# Designing a minibinder against a DUF159 family protein

The target is a DUF159 family protein from Brevundimonas sp.; the sequence shown may be one domain of it.

Target sequence: MLRNGGDALRGWADARCLIPADGFYEFTDAEPGQKRKTKWRFTMTGKDWFWIAGIVKDGAWAMLTTEPGSDIAPYHDRQIVVLDQARGVGWLDLRRPQRELLVSSPAGRFNVEKAFP

The binder is an 85-residue minibinder: a long N-terminal loop followed by three helices.

Starting binder sequence: QKYSYIFVIVAAFDPENGKGMSLEEVQELFKSSGFDITNPEYSEIYQKILELLEEMLKGKSDPEIIDKKLDKAIKEFIKVIKKAQ

Folding the sequences together gives this model.
């Protein structure tokens, strides 16, 4: 579990990165009669894409996670850190405290639809 | 695969030192994933995105104009990446 350290993030990551995405999936237990897990696709309400906050450490990259917001919580116990298109650039500015950026999403930020079955 | 449309842009900037990651550093980062950011199908648009992000961080341009350019560039990048899949 990654810690959200605010200003301390400068000290434990080699670099910050942004990942543009147009959606993500979460999985829940298979429905009766199905062998495969139920697949849910999340998209940001009213936007074609969004930023995911990430870090670079020891030659690898990883997405940051946080406590799930109410849109995600029924599906998974962690959530990727999603940033608005306009505000996400602030994640790359090492002069800014990061704590306010590394929070769960407010209710209604995501639409969800079943992708399988 | 938990994510269907995720493509990584690494633009780490340290304004105190005036540096971000070079294209070569980014390419090395993605080597283990098989992703080649220098692929000519999308390398130009990737570089444009990096330039826009740097300009936004320096604060020298009208935010409304630069935001629109970034949105266009990101949408094109996603489209090109999906076609390369």

The target site is mostly strand surface, with hydrophobic residues (Leu18, Ile19, Pro20, Ala21, Ile52, Met63) and several tryptophans (Trp49, Trp51, Trp61). Charges sit around it, including Asp22, Arg41 and Asp48. The starting binder lays its loop along the strands, with Ile6, Val8 and Ile9 facing them. Ile74 in helix 3 rests on the target's Trp49 and Trp51, and Lys82 forms a salt bridge with Asp22.

Structures and binding effects alike are computed estimates, plausible at best, and nothing here has been measured. Each design applies its swaps to the baseline, the best design so far, and becomes the new baseline only if it is predicted to be better.

Design 1. The swaps are I9M and A12Y in the loop and I74W in helix 3. The modelled interface deteriorates, so the baseline stays. Ile9 and Ala12 each pair backbone to backbone with the target, at Leu18 and Arg16; Met9 and Tyr12 lose those bonds and touch Trp51 and Leu94 instead. Trp74 keeps Pro20 and Trp49 but loses Trp51. The bulkier side chains may disturb the loop's fit, though the three effects cannot be separated.

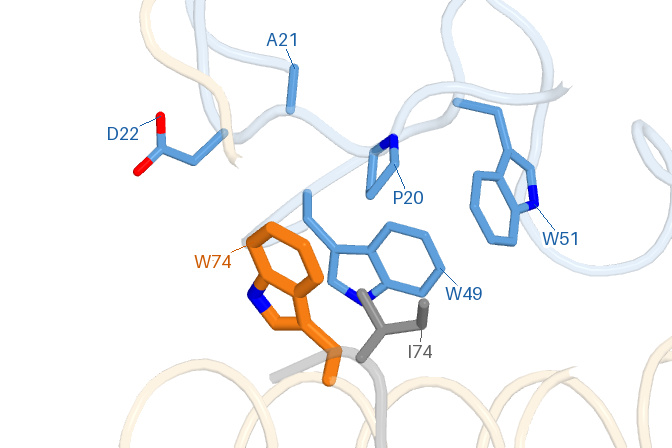
Close-up of I74W, with the old side chain gray, the new one orange and target residues Pro20, Ala21, Asp22, Trp49 and Trp51 blue. The close-ups each come from a single predicted structure, whose polar contacts are dashed; some don't hold up in repeat predictions, and the text doesn't count them.

Design 2. Three loop swaps, Y3I, P15Q and M21I, are predicted to be neutral together, and the baseline is unchanged. Ile3 still covers the target's Phe24 and Met63 but leaves Ile80. Gln15 adds a hydrogen bond to Arg95, while Ile21 trades Val56 for Trp12. Nearby, Lys2 loses its salt bridge with Glu26. Isoleucine is hydrophobic enough to suit Phe24 and Met63, which may help explain the small effect.

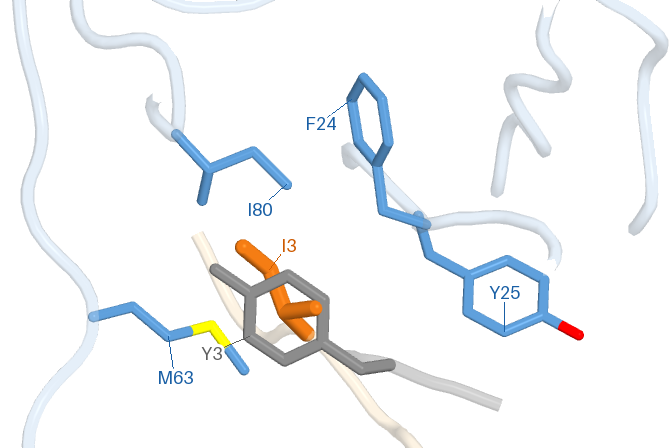
Close-up of Y3I with target residues Phe24, Tyr25, Met63 and Ile80.

Design 3. This design combines K2P in the loop with I74V and K75Y in helix 3. The outcome is again about level, and the baseline stays. Lys2 had bonded to Tyr25, Glu26 and His76; Pro2 holds none of them. Val74 keeps all of Ile74's contacts, and Tyr75 still touches Asp48 and Trp49 without the salt bridge to Asp48. The pose shifts and Tyr3 loses its neighbors. The contacts alone do not explain why so much loss costs so little.

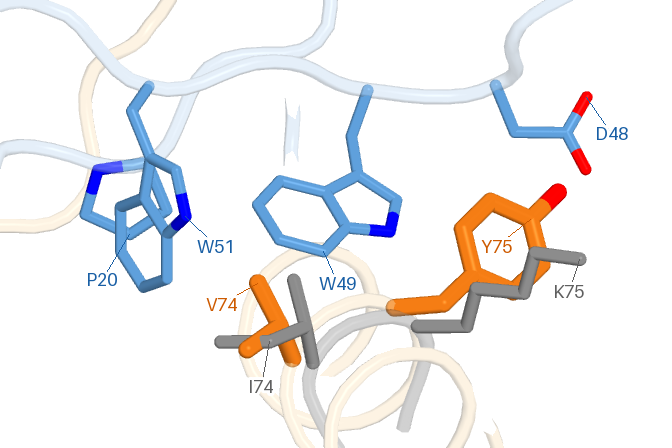
Close-up of I74V and K75Y with target residues Pro20, Asp48, Trp49 and Trp51.

Design 4. With V8P, A11F and F13V, all in the loop, the modelled interface improves, and all three swaps enter the baseline. Ala11 had only marginal contact; Phe11 pairs its backbone with Leu18 and lies against Pro20 and Trp51. Pro8 gives up Val8's contacts with Ile19 and Trp61, and residue 13 stays marginal. The pose shifts, with Ser4 gaining contacts at Gly23, Tyr25 and Arg41 as Lys2 loses its bonds. A large aromatic plausibly suits Pro20 and Trp51, but the gain belongs to the trio.

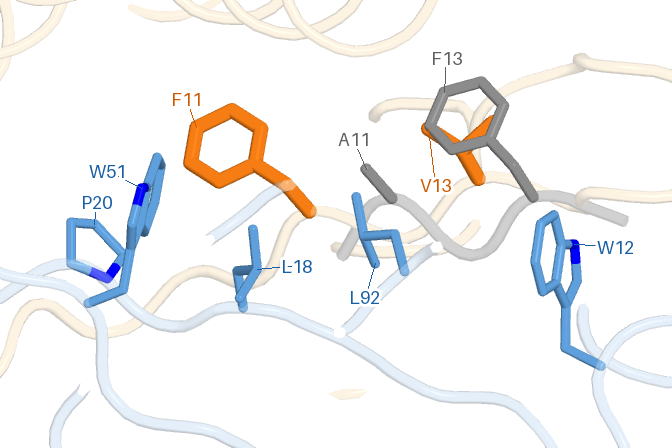
Close-up of A11F and F13V with target residues Trp12, Leu18, Pro20, Trp51 and Leu92.

Design 5. K2E in the loop, E25G in helix 1 and L57F in helix 2 are predicted to be neutral as a set; the baseline stays. Lys2 sits near the like-charged Arg41, whereas Glu2 has only a faint contact with Lys39. Gly25 loses Glu25's hydrogen bond to Trp12. Phe57 keeps Leu92 and Asp93 but not Val89. Removing the like charge near Arg41 may offset some of the losses.

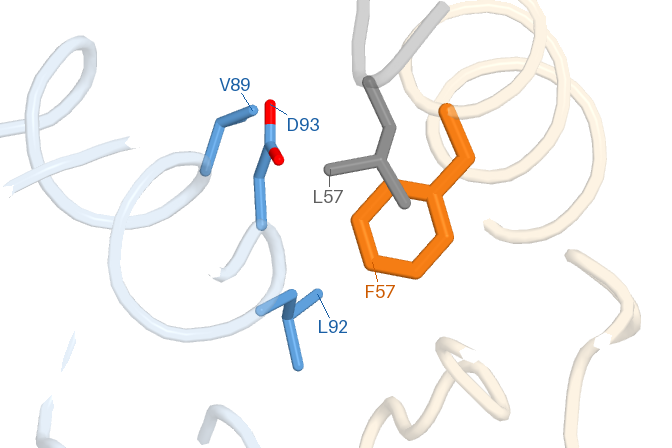
Close-up of L57F with target residues Val89, Leu92 and Asp93.

Design 6. Here the swaps are Y5Q and V10I in the loop and D71W in helix 3, and the modelled interface deteriorates sharply. The baseline holds. Gln5 keeps one backbone bond to Asp22 and touches Gly23, Tyr25 and Arg41. Ile10 retains Val10's contacts. Trp71 loses Asp71's hydrogen bond to Trp49 and rests on Gln85, while Ser4 loses its contacts. Replacing a small acid with a bulky aromatic may be costly at 71, but no swap is isolated.

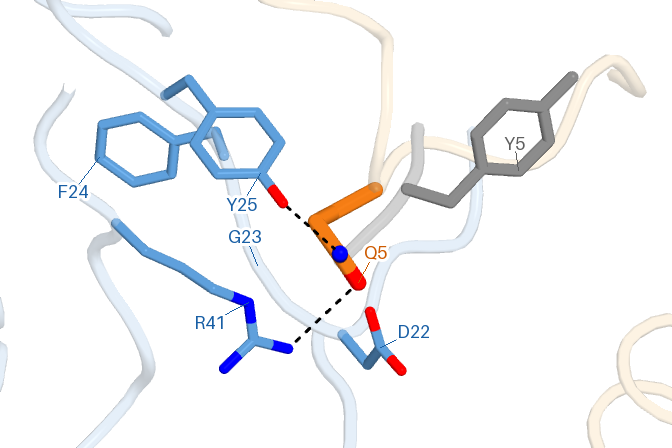
Close-up of Y5Q with target residues Asp22, Gly23, Phe24, Tyr25 and Arg41.

Design 7. I6V and D14E in the loop, joined by L70K in helix 3, are predicted to be deleterious, leaving the baseline as it was. Ile6 reaches Ala21, Phe24, Ile52 and Met63; Val6 holds no steady contact. Glu14 loses Asp14's contact with Trp12, and Lys70 loses a marginal one with Trp51. The pose also shifts. The longer glutamate may fit poorly beside Trp12, though the blame is shared.

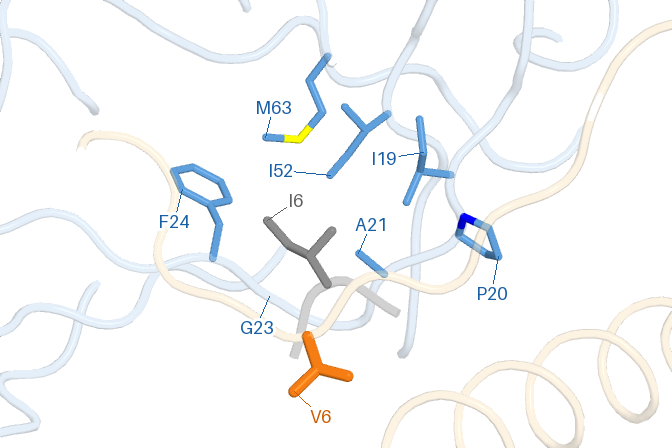
Close-up of I6V with target residues Ile19, Pro20, Ala21, Gly23, Phe24, Ile52 and Met63.

Design 8. The loop swaps D14Y and M21A come with L29F in helix 1. The modelled interface deteriorates and the baseline remains. Tyr14 leaves Trp12 for Ala15. Met21 touches Trp12 and Val56, but Ala21 touches neither, probably because it is too small. Phe29 keeps Val56 and loses Leu9 and Ala60. The pose moves too, so the loss cannot be assigned to one swap.

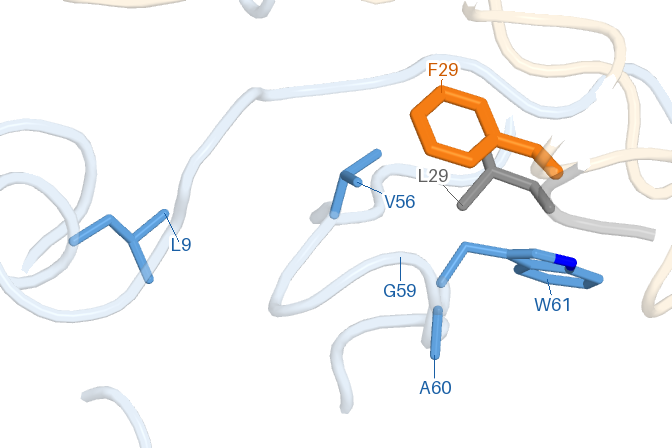
Close-up of L29F with target residues Leu9, Val56, Gly59, Ala60 and Trp61.

Design 9. E25N in helix 1, with I74L and I78T in helix 3, is predicted to be strongly deleterious, and the baseline stands. Asn25 keeps Leu9 but loses the hydrogen bond to Trp12. Leu74 preserves both tryptophan contacts. Thr78 drops Ile78's contact with Trp49, perhaps because it is smaller and more polar. Tyr5 also loses a backbone bond to Asp22.

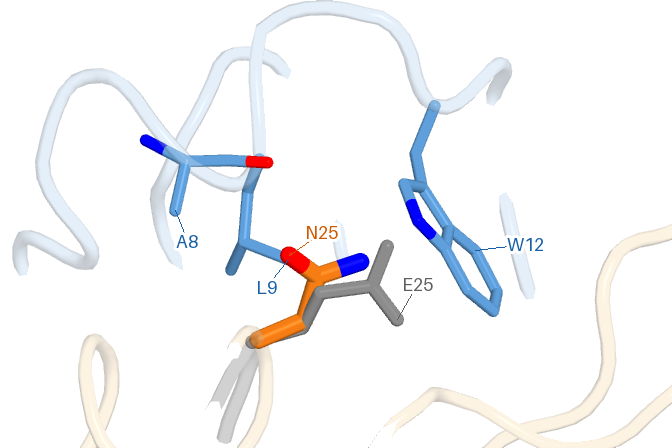
Close-up of E25N with target residues Ala8, Leu9 and Trp12.

Design 10. K2Y and I6S in the loop plus I74V in helix 3 leave the prediction about even, so the baseline does not change. Tyr2 is marginal at Tyr25, and Ser6 loses all of Ile6's hydrophobic neighbors. Val74 keeps Trp49 and Trp51. Ser4 lets go of the target, but Phe77 and Ile78 now reach Pro20, which may compensate.

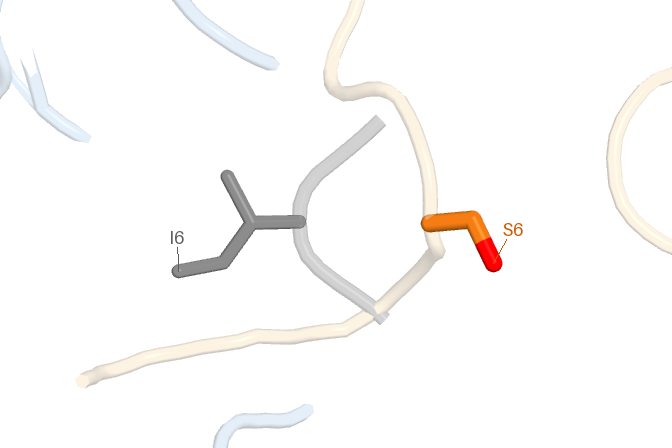
Close-up of I6S, with the old binder laid onto the new pose and no target residue close enough to be drawn.

Design 11. The swaps are F30L in helix 1 and D67Q and K82Y in helix 3. Together they are predicted to be beneficial, and all three join the baseline. Leu30 keeps Phe30's contact with Trp61, and Gln67 gains one with Ala86. Tyr82 replaces Lys82's salt bridge to Asp22 with a hydrogen bond and packing. Tyrosine can offer both polarity and surface there, but the credit remains shared.

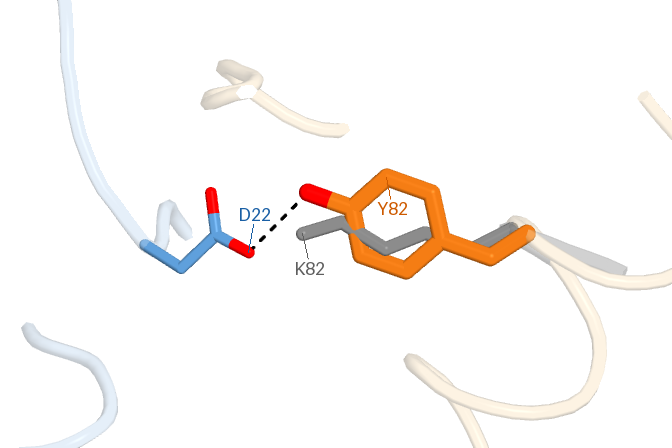
Close-up of K82Y with target residue Asp22.

Design 12. I9K in the loop, E25Y in helix 1 and I74V in helix 3 make the modelled interface much worse; the baseline is retained. Lys9 has only slight contact where Ile9 covered Pro20, and Tyr25 loses Leu9 and Trp12. Val74 again holds both tryptophans. The pose shifts and Ser4 loses its contacts. A charged lysine is probably a poor match for Pro20, although Tyr25 may matter as well.

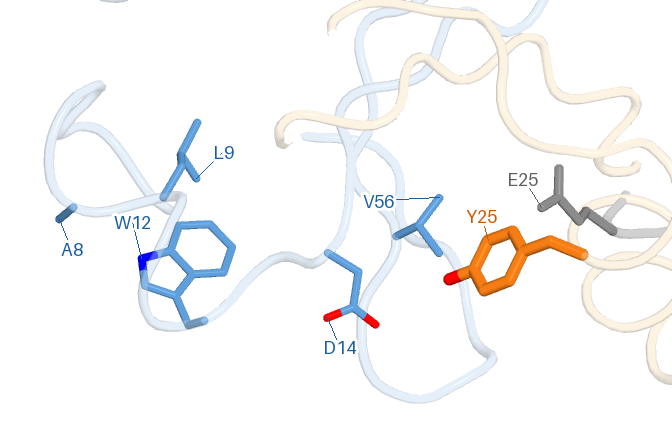
Close-up of E25Y with target residues Ala8, Leu9, Trp12, Asp14 and Val56.

Design 13. D14E in the loop, E24D in helix 1 and I74Q in helix 3 are predicted to be strongly deleterious. The baseline stays. Glu14 loses Trp12, and residue 24 has no steady contact before or after. Gln74 keeps Trp49 and gains Pro20 but loses Trp51; its polarity may suit this aromatic patch less well than isoleucine. Val10 and Ala12 lose contacts too.

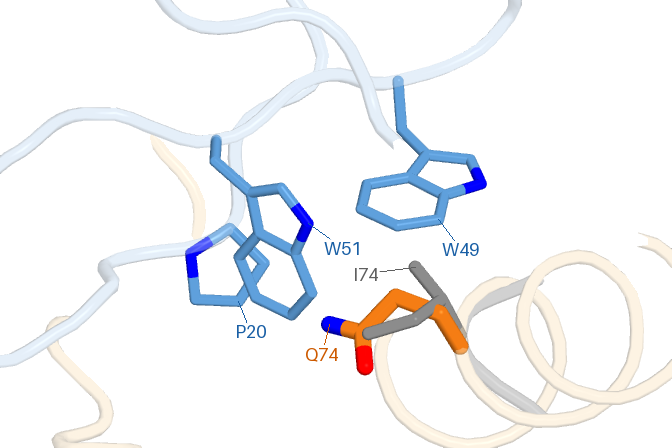
Close-up of I74Q with target residues Pro20, Trp49 and Trp51.

Design 14. With K2P and Y3R in the loop and L29F in helix 1, the modelled interface deteriorates, and the baseline is kept. Positions 2 and 3 are marginal before and after. Phe29 keeps Val56 and Trp61 but loses Leu9 and Ala60, perhaps because its ring fits less well than leucine. Ser4 also loses its contacts, while Ile74 and Phe77 gain Pro20.

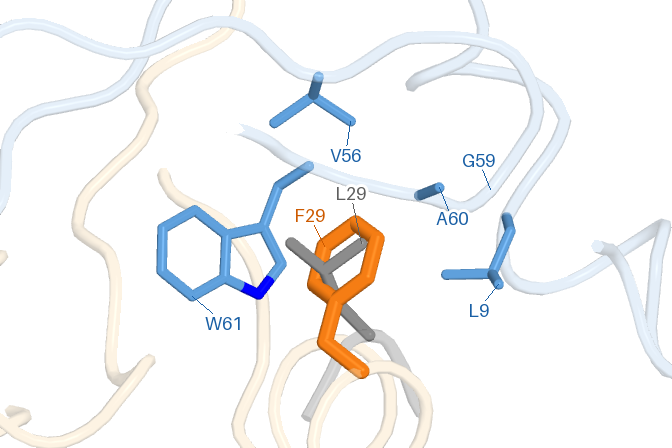
Close-up of L29F with target residues Leu9, Val56, Gly59, Ala60 and Trp61.

Design 15. Y3L and F11Q in the loop and Y82H in helix 3 are predicted to be deleterious, and the baseline is not replaced. Gln11 loses the backbone bond to Leu18 and the contacts with Pro20 and Trp51, where a polar side chain is probably a weaker match than an aromatic one. His82 keeps the hydrogen bond to Asp22 but not the packing. Leu3 is marginal, as Tyr3 was.

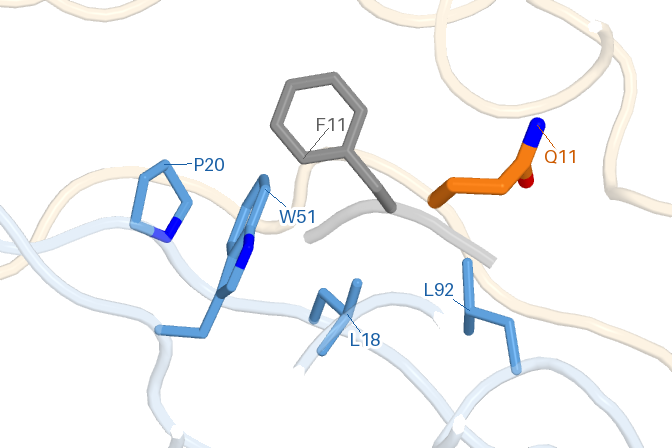
Close-up of F11Q with target residues Leu18, Pro20, Trp51 and Leu92.

Design 16. I6P and F7Y in the loop and E28K in helix 1 are predicted to be neutral, so the baseline stands. Pro6 and Tyr7 both lose steady contact, including Phe7's backbone pairing with Pro20. Lys28 moves from Leu9 to Ala8. Ser4 loses its contacts, but Pro8 gains Trp61 and Met63, which may offset part of the loss.

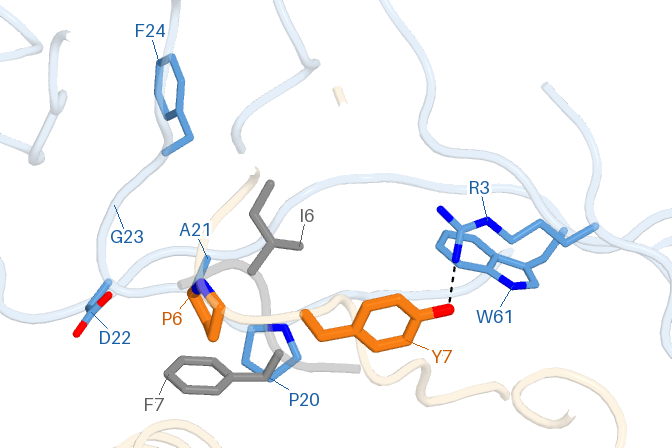
Close-up of I6P and F7Y with target residues Arg3, Pro20, Ala21, Asp22, Gly23, Phe24 and Trp61.

The best design overall is Design 11, carrying V8P, A11F, F13V, F30L, D67Q and K82Y. It is predicted to be far better than the starting binder.

Final binder sequence: QKYSYIFPIVFAVDPENGKGMSLEEVQELLKSSGFDITNPEYSEIYQKILELLEEMLKGKSDPEIIQKKLDKAIKEFIKVIYKAQ

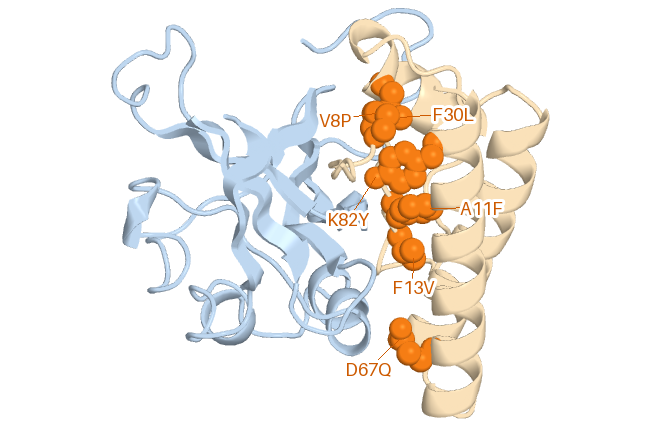
The whole final complex, with the target pale blue, the binder pale orange and the side chains that differ from the start shown as orange spheres.

What does this target want from a binder? The predictions favor a loop that follows the strands, with a large aromatic at position 11 against Pro20 and Trp51: phenylalanine arrives in a gain, and glutamine in a loss. Position 9 seems to want isoleucine, since methionine and lysine both appear in losing sets. At position 74, a hydrophobic side chain that rests on Trp49 and Trp51 looks best. Valine is tolerated in two neutral sets, while tryptophan and glutamine appear only in worse ones. Leucine at 29 is favored over phenylalanine, which falls short twice. At 82, tyrosine suits Asp22 by combining a hydrogen bond with packing.

Aspartate at 14 is worth keeping, as every set that replaces it does worse. Position 21 seems to need more reach than alanine offers. Positions 2 and 6 are more forgiving, with varied replacements in neutral sets. The predictions advise against placing polar or charged side chains on the proline and tryptophan surface, and against adding bulk where the loop pairs with the strands. Because swaps always came in threes, these remain leanings rather than proven rules.